# Side-chain replacements in a minibinder against a DUF1284 protein

The target is a DUF1284 domain-containing protein from Bacteroidota.

Target sequence: MKIRIHHFFDIIRDFGIGKKISPHPYLHVYHKVAQYILENPDAGFEIVVESDAICDGCIHLVNSMCDDLITHRTDFISKEDFNNYIDKRIIKVCNIETGIVYTPRLLCEFANKYIENIELIYQGNDLEHTLLRKENVLKGLHYYSEKHGLGIKCRT

Starting minibinder: SIEEQIEALRAELAVLEAQKQPILEKLYPIDDRIGWGDYHPSAGSDEPKSPEETEEAARKYLEYKAQLRVVILKMAAIRARIAELQAQL

All structures and binding effects here are model predictions, and experiments might show something different.

## Ser42Leu, Arg69Met and Leu73Tyr

The starting binder is the first template, the design a mutant is built on and compared with. Its loop residue Ser42 grazes target Ile17 and Lys19. On helix 2, Arg69 hydrogen-bonds to the backbone of target Asp67, and both Arg69 and Leu73 rest against target Leu69.

These replacements are predicted to destabilize the complex greatly. Met69 lies against target His60 and Leu69, and Tyr73 stays on that leucine. Methionine cannot supply arginine's hydrogen bond, which is one plausible cause.

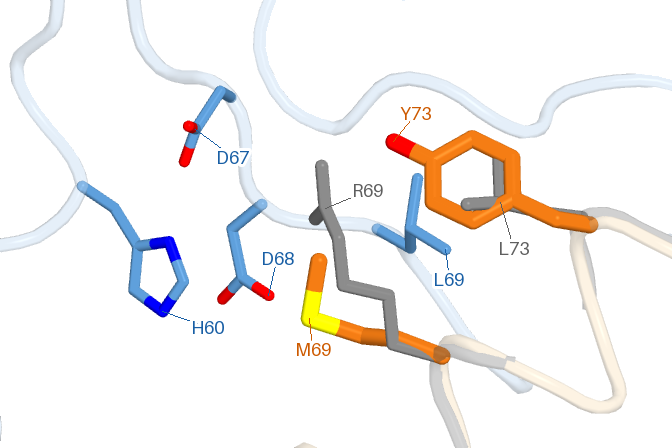
Arg69Met and Leu73Tyr near target His60, Asp67, Asp68 and Leu69, with old side chains gray, new ones orange and target residues blue. These views use one predicted model apiece and draw its polar contacts as dashes; only those that persist from model to model count as bonds in the text.

## Arg69Ala and Ile72Tyr

Binder Arg69, the partner of target Asp67, shrinks to alanine, while Ile72, which also leans on target Leu69, becomes tyrosine.

Again the prediction is a large destabilization. Tyr72 reaches target Ile70 and Thr71 and bonds to the backbone of target Arg73, but Ala69 hardly meets the target. Binder Lys20 also loses its hydrogen bond to the backbone of target Thr71. The tyrosine's contacts apparently cannot repay these losses.

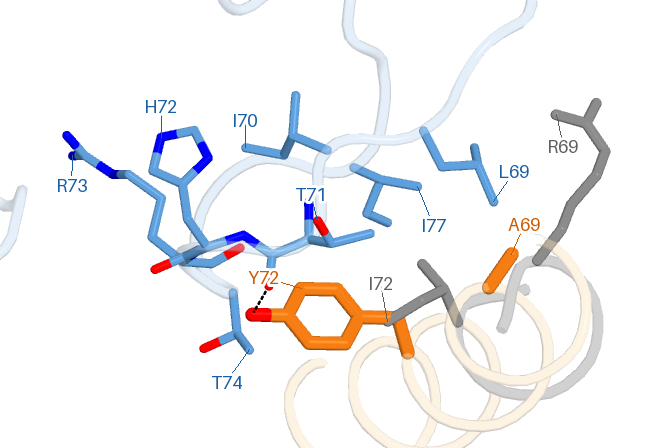
Ile72Tyr and Arg69Ala beside target Leu69 through Thr74 and Ile77.

## His40Tyr and Leu68Tyr

Tyrosines replace binder His40, a loop residue brushing target His129, and Leu68, which sits on helix 2 against target Thr71.

The pair is predicted to destabilize the complex. Tyr40 makes only glancing contacts, while Tyr68 stays on target Thr71 and bonds to the backbone of neighboring Ile70. The bond from binder Lys20 disappears again, perhaps because a bulky ring disturbs the fit around that threonine.

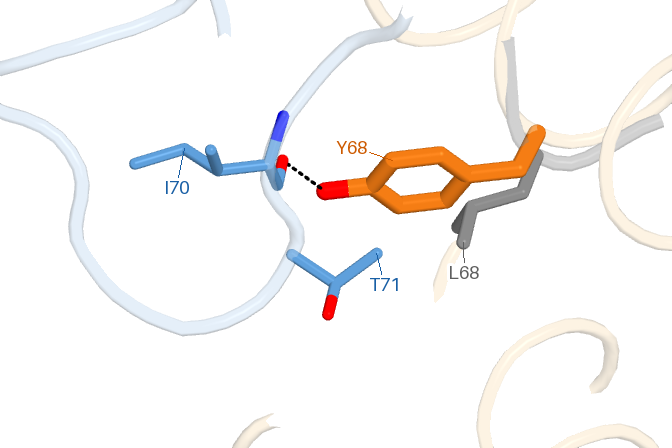
Leu68Tyr next to target Ile70 and Thr71.

## Ala43Pro and Tyr61Phe

Ala43 in the binder's loop lightly touches target Ile17 and Lys19. Tyr61, on helix 2, lies against target Pro25.

Predicted stability is essentially unchanged, so the template stays. Phe61 spreads across target His24, Pro25 and Tyr26, but Pro43 has no lasting contact, and the binder shifts, with Pro41 no longer seated on target Leu132. Gains and losses may cancel.

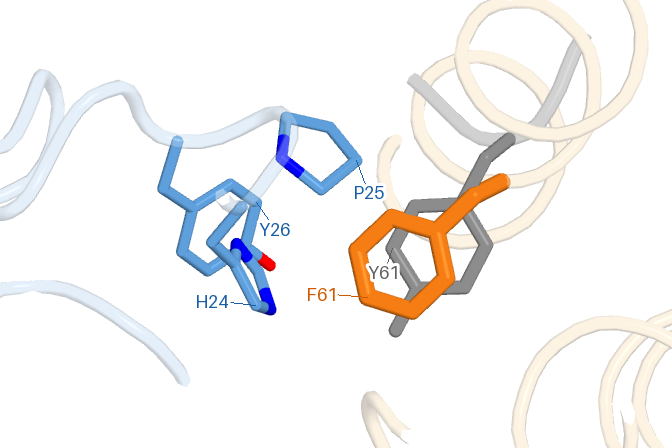
Tyr61Phe with target His24, Pro25 and Tyr26.

## Pro41Met and Tyr61Phe

Binder Tyr61, over target Pro25, again loses its hydroxyl. This time the accompanying replacement is at loop residue Pro41, which nestles against target His129 and Leu132.

This combination is predicted to stabilize the complex and becomes the template. Phe61 again covers target His24, Pro25 and Tyr26, a patch of rings suited to a nonpolar aromatic. Comparison with the previous mutant suggests that Met41 helps, or that Pro43 masks a benefit of Phe61. Met41 only skims target His129 and Leu132 here, so its contacts do not settle the question.

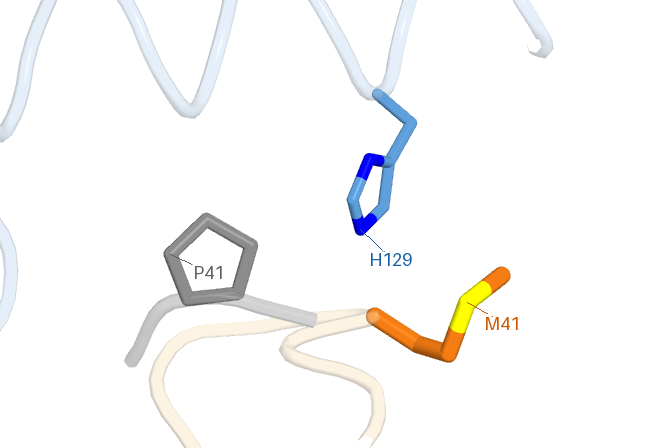
Pro41Met near target His129, with the old binder overlaid on the new pose.

## Ala43Glu, Ser45Gln and Arg69Gln

In the new template, the backbones of Ala43 and Ser45 hydrogen-bond to target Lys19, and Arg69 still bonds to target Asp67.

A strong destabilization of the complex is predicted. All these bonds vanish, although Gln69 remains against target Leu69. Glu43 also ends up near target Glu135, so charge repulsion probably compounds the lost bonds.

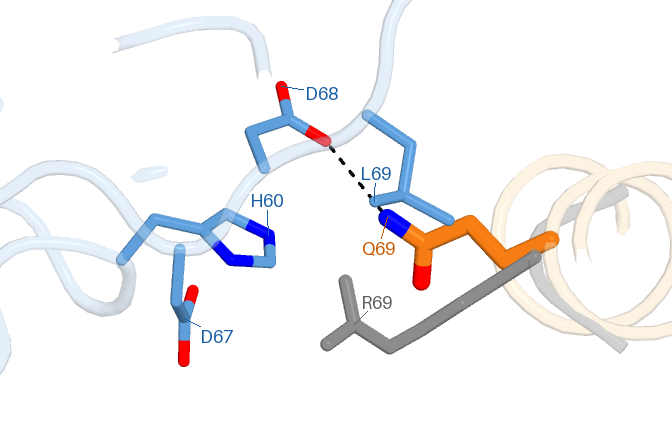
Arg69Gln among target His60, Asp67, Asp68 and Leu69.

## Leu24Tyr, Ile34Val and Ala76Asp

On binder helix 1, Leu24 contacts target Thr71, and Ile34 grazes target Lys20 and Ser22. On helix 2, Ala76 sits against target Ile77.

Together the replacements are expected to destabilize the complex. Tyr24 and Asp76 keep the same partners and Val34 remains peripheral, but binder Lys20 loses its bond to target Thr71. Crowding by the tyrosine could be responsible, as could the cost of pressing a charged aspartate against a hydrophobic isoleucine.

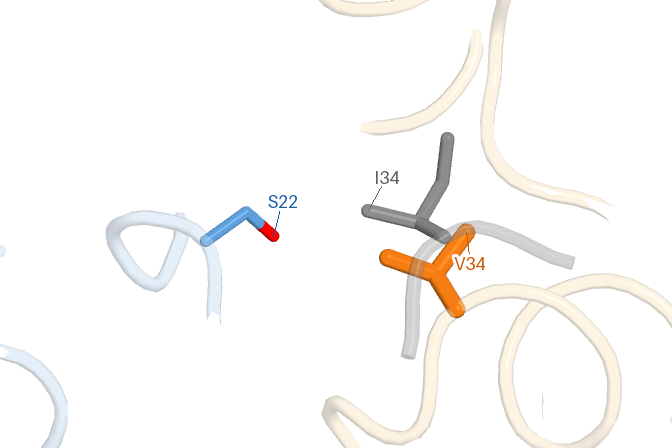
Ile34Val beside target Ser22.

## Glu7Ala and Arg33Lys

Both positions lie on binder helix 1. Glu7 has no consistent target contact, and Arg33 just reaches target Lys19.

The modelled complex is about as stable as before, and neither replacement is kept. Neither new side chain holds on to the target, which fits the outcome. Nearby, binder Trp36 gains hydrogen bonds and Asp38 trades target His24 for a salt bridge with target Lys79, without evident net benefit.

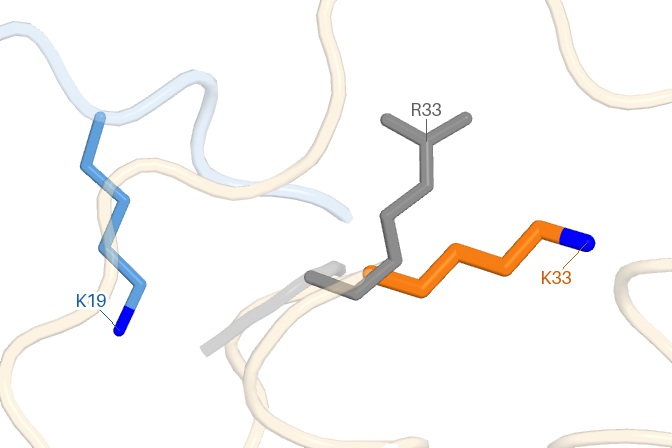
Arg33Lys near target Lys19.

## Tyr28Asn, Ile34Met and Val70Pro

Binder Tyr28 on helix 1 and Val70 on helix 2 make no regular contact with the target, while Ile34 brushes target Lys20 and Ser22.

The trio is predicted to stabilize the complex and is carried forward. The new side chains engage the target no more than the old ones. Binder Trp36 gains hydrogen bonds to target Ser22 and His24, but these also appear in the previous two mutants, so the contacts do not explain the gain. Proline usually strains a helix, which makes this result a poor basis for a general rule.

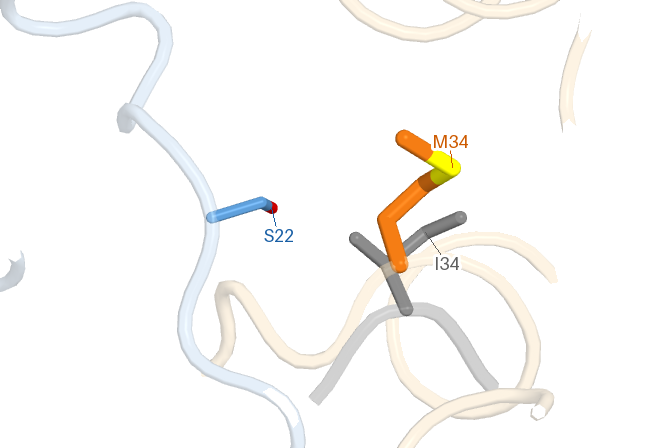
Ile34Met alongside target Ser22.

## Met34Gly and Tyr39Lys

Binder Met34 lightly touches target Lys20 and Ser22. In the loop, Tyr39 lies against target His72 and His129, hydrogen-bonds to the backbone of target Asp126, and uses its own backbone to bond to His129.

The prediction is a destabilized complex. Lys39 retains only the backbone bond, suggesting that a flexible, charged chain cannot stand in for the ring. Glycine may also loosen the end of helix 1, since binder Gly35 and Trp36 lose their bonds to target Lys19 and Ser22, respectively.

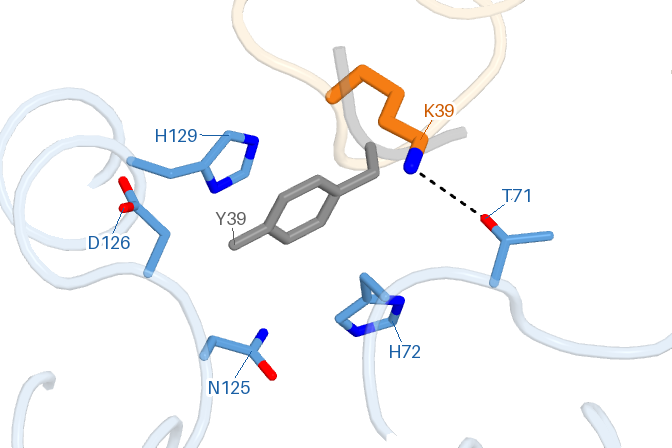
Tyr39Lys with target Thr71, His72, Asn125, Asp126 and His129.

## Pro22Ala and Pro29Ala

Alanines replace two prolines in binder helix 1, neither of which has a persistent target contact.

These replacements are predicted to stabilize the complex, and the mutant becomes the template. The alanines do not engage the target either, but binder Lys20 now settles against target Thr71, and binder Lys65 against target Tyr26. Alanine restores the backbone NH that proline lacks, so a more regular helix may position the interface better.

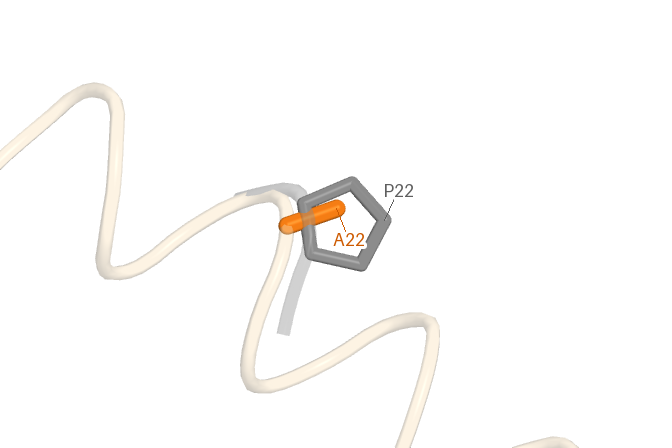
Pro22Ala, with no target residue near enough to draw.

## Tyr39Ser and Leu62Phe

Serine replaces binder Tyr39, whose ring meets target His72 and His129. Phenylalanine replaces Leu62, which rests on target Pro25 and Tyr26 from helix 2.

This pair is computed to destabilize the complex. Phe62 additionally reaches target Ile59, but binder Ala58 comes away from target Pro25, and Ser39 keeps only the backbone bond to target His129. As with lysine at this position, the missing tyrosine side chain is a likely cause, though neither mutant isolates it.

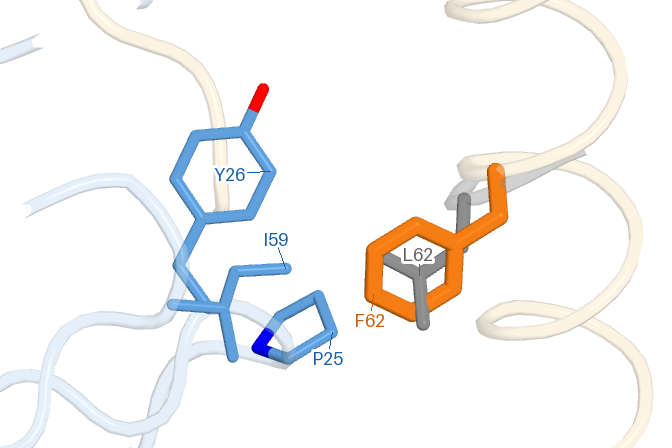
Leu62Phe by target Pro25, Tyr26 and Ile59.

## Ser42Gln and Phe61Arg

Binder Ser42 skims target Ile17 and Lys19, while Phe61 covers target His24, Pro25 and Tyr26.

The replacements are predicted to destabilize the complex. Gln42 stays as marginal as the serine, and Arg61 makes only faint contact with the ring patch, probably because a charged side chain suits it poorly. Binder Lys65 leaves target Tyr26 for a salt bridge with target Asp68, and binder Tyr39 loses its bond to target Asp126.

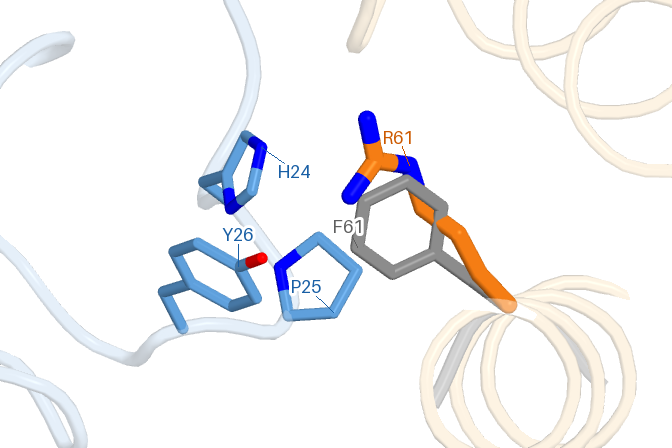
Phe61Arg facing target His24, Pro25 and Tyr26.

## Leu62Lys and Ile72Leu

On binder helix 2, Leu62 contacts target Pro25 and Tyr26, and Ile72 contacts target Leu69 and Thr71.

Little change in stability is predicted, and the template stands. Leu72 keeps the isoleucine's partners, as befits a similar aliphatic side chain. Lys62 holds only target Pro25, and binder Leu68 slips off target Thr71. A salt bridge from binder Lys65 to target Asp68 may offset these losses.

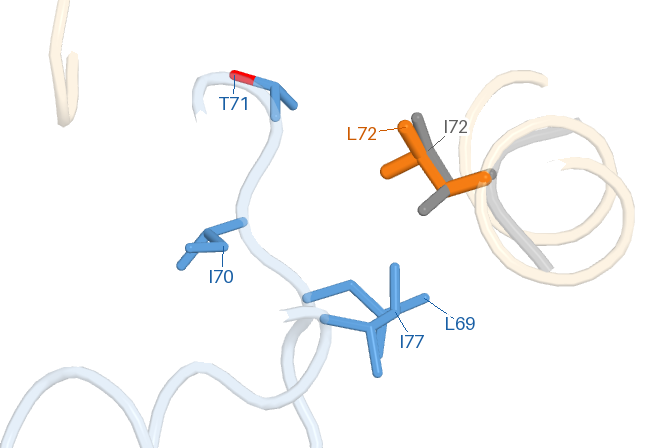
Ile72Leu near target Leu69, Ile70, Thr71 and Ile77.

## Phe61Leu and Leu73Phe

Binder Phe61, on target His24, Pro25 and Tyr26, becomes leucine. Binder Leu73, on target Leu69, makes the opposite swap.

The predicted effect on the complex is roughly neutral, and neither replacement is adopted. Leu61 retains only target Pro25, while Phe73 stays on target Leu69. Nonpolar contact with the proline may be what matters most at position 61, unless Phe73 is compensating. Binder Tyr39 also loses its bond to target Asp126, hinting that this bond is dispensable.

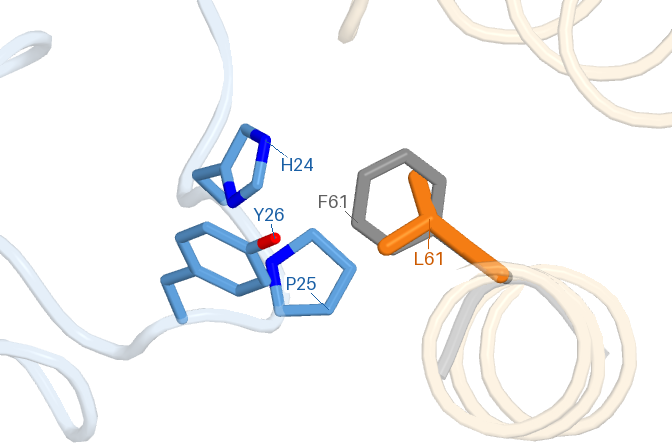
Phe61Leu opposite target His24, Pro25 and Tyr26.

## The final design

The best design carries Pro22Ala, Tyr28Asn, Pro29Ala, Ile34Met, Pro41Met, Tyr61Phe and Val70Pro. Together they are predicted to stabilize the complex greatly relative to the start.

Final sequence: SIEEQIEALRAELAVLEAQKQAILEKLNAIDDRMGWGDYHMSAGSDEPKSPEETEEAARKFLEYKAQLRPVILKMAAIRARIAELQAQL

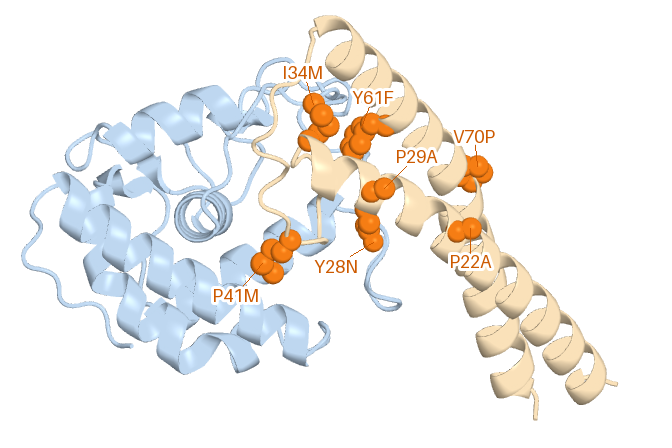
The final complex, with the target pale blue, the binder pale orange and side chains that differ from the start as orange spheres.

## What this target wants from a binder

Along the target stretch from Asp67 to Ile77, the predictions favor binder Arg69 and Lys20, long hydrogen-bond donors that reach the target's backbone. Every large predicted loss includes a replacement of Arg69, though never alone. Around these donors, aliphatic residues are favored: leucine at 24 and 68, isoleucine or leucine at 72, and alanine at 76.

At target His24, Pro25 and Tyr26, the favored binder presents Trp36, which no mutant tests, and a nonpolar residue at 61, with phenylalanine covering more than leucine. Its loop keeps Tyr39 against target His72 and His129. In the final model, Met41 also settles among target Arg13, Ile17, His129, Leu132 and Arg133. Behind the interface, alanines are preferred to the prolines at binder positions 22 and 29.

With the caution that all replacements come in groups, the predictions argue against removing binder Arg69 or Tyr39, placing tyrosines around target Thr71, putting arginine at binder position 61, or adding acidic residues beside target Ile77 or Glu135.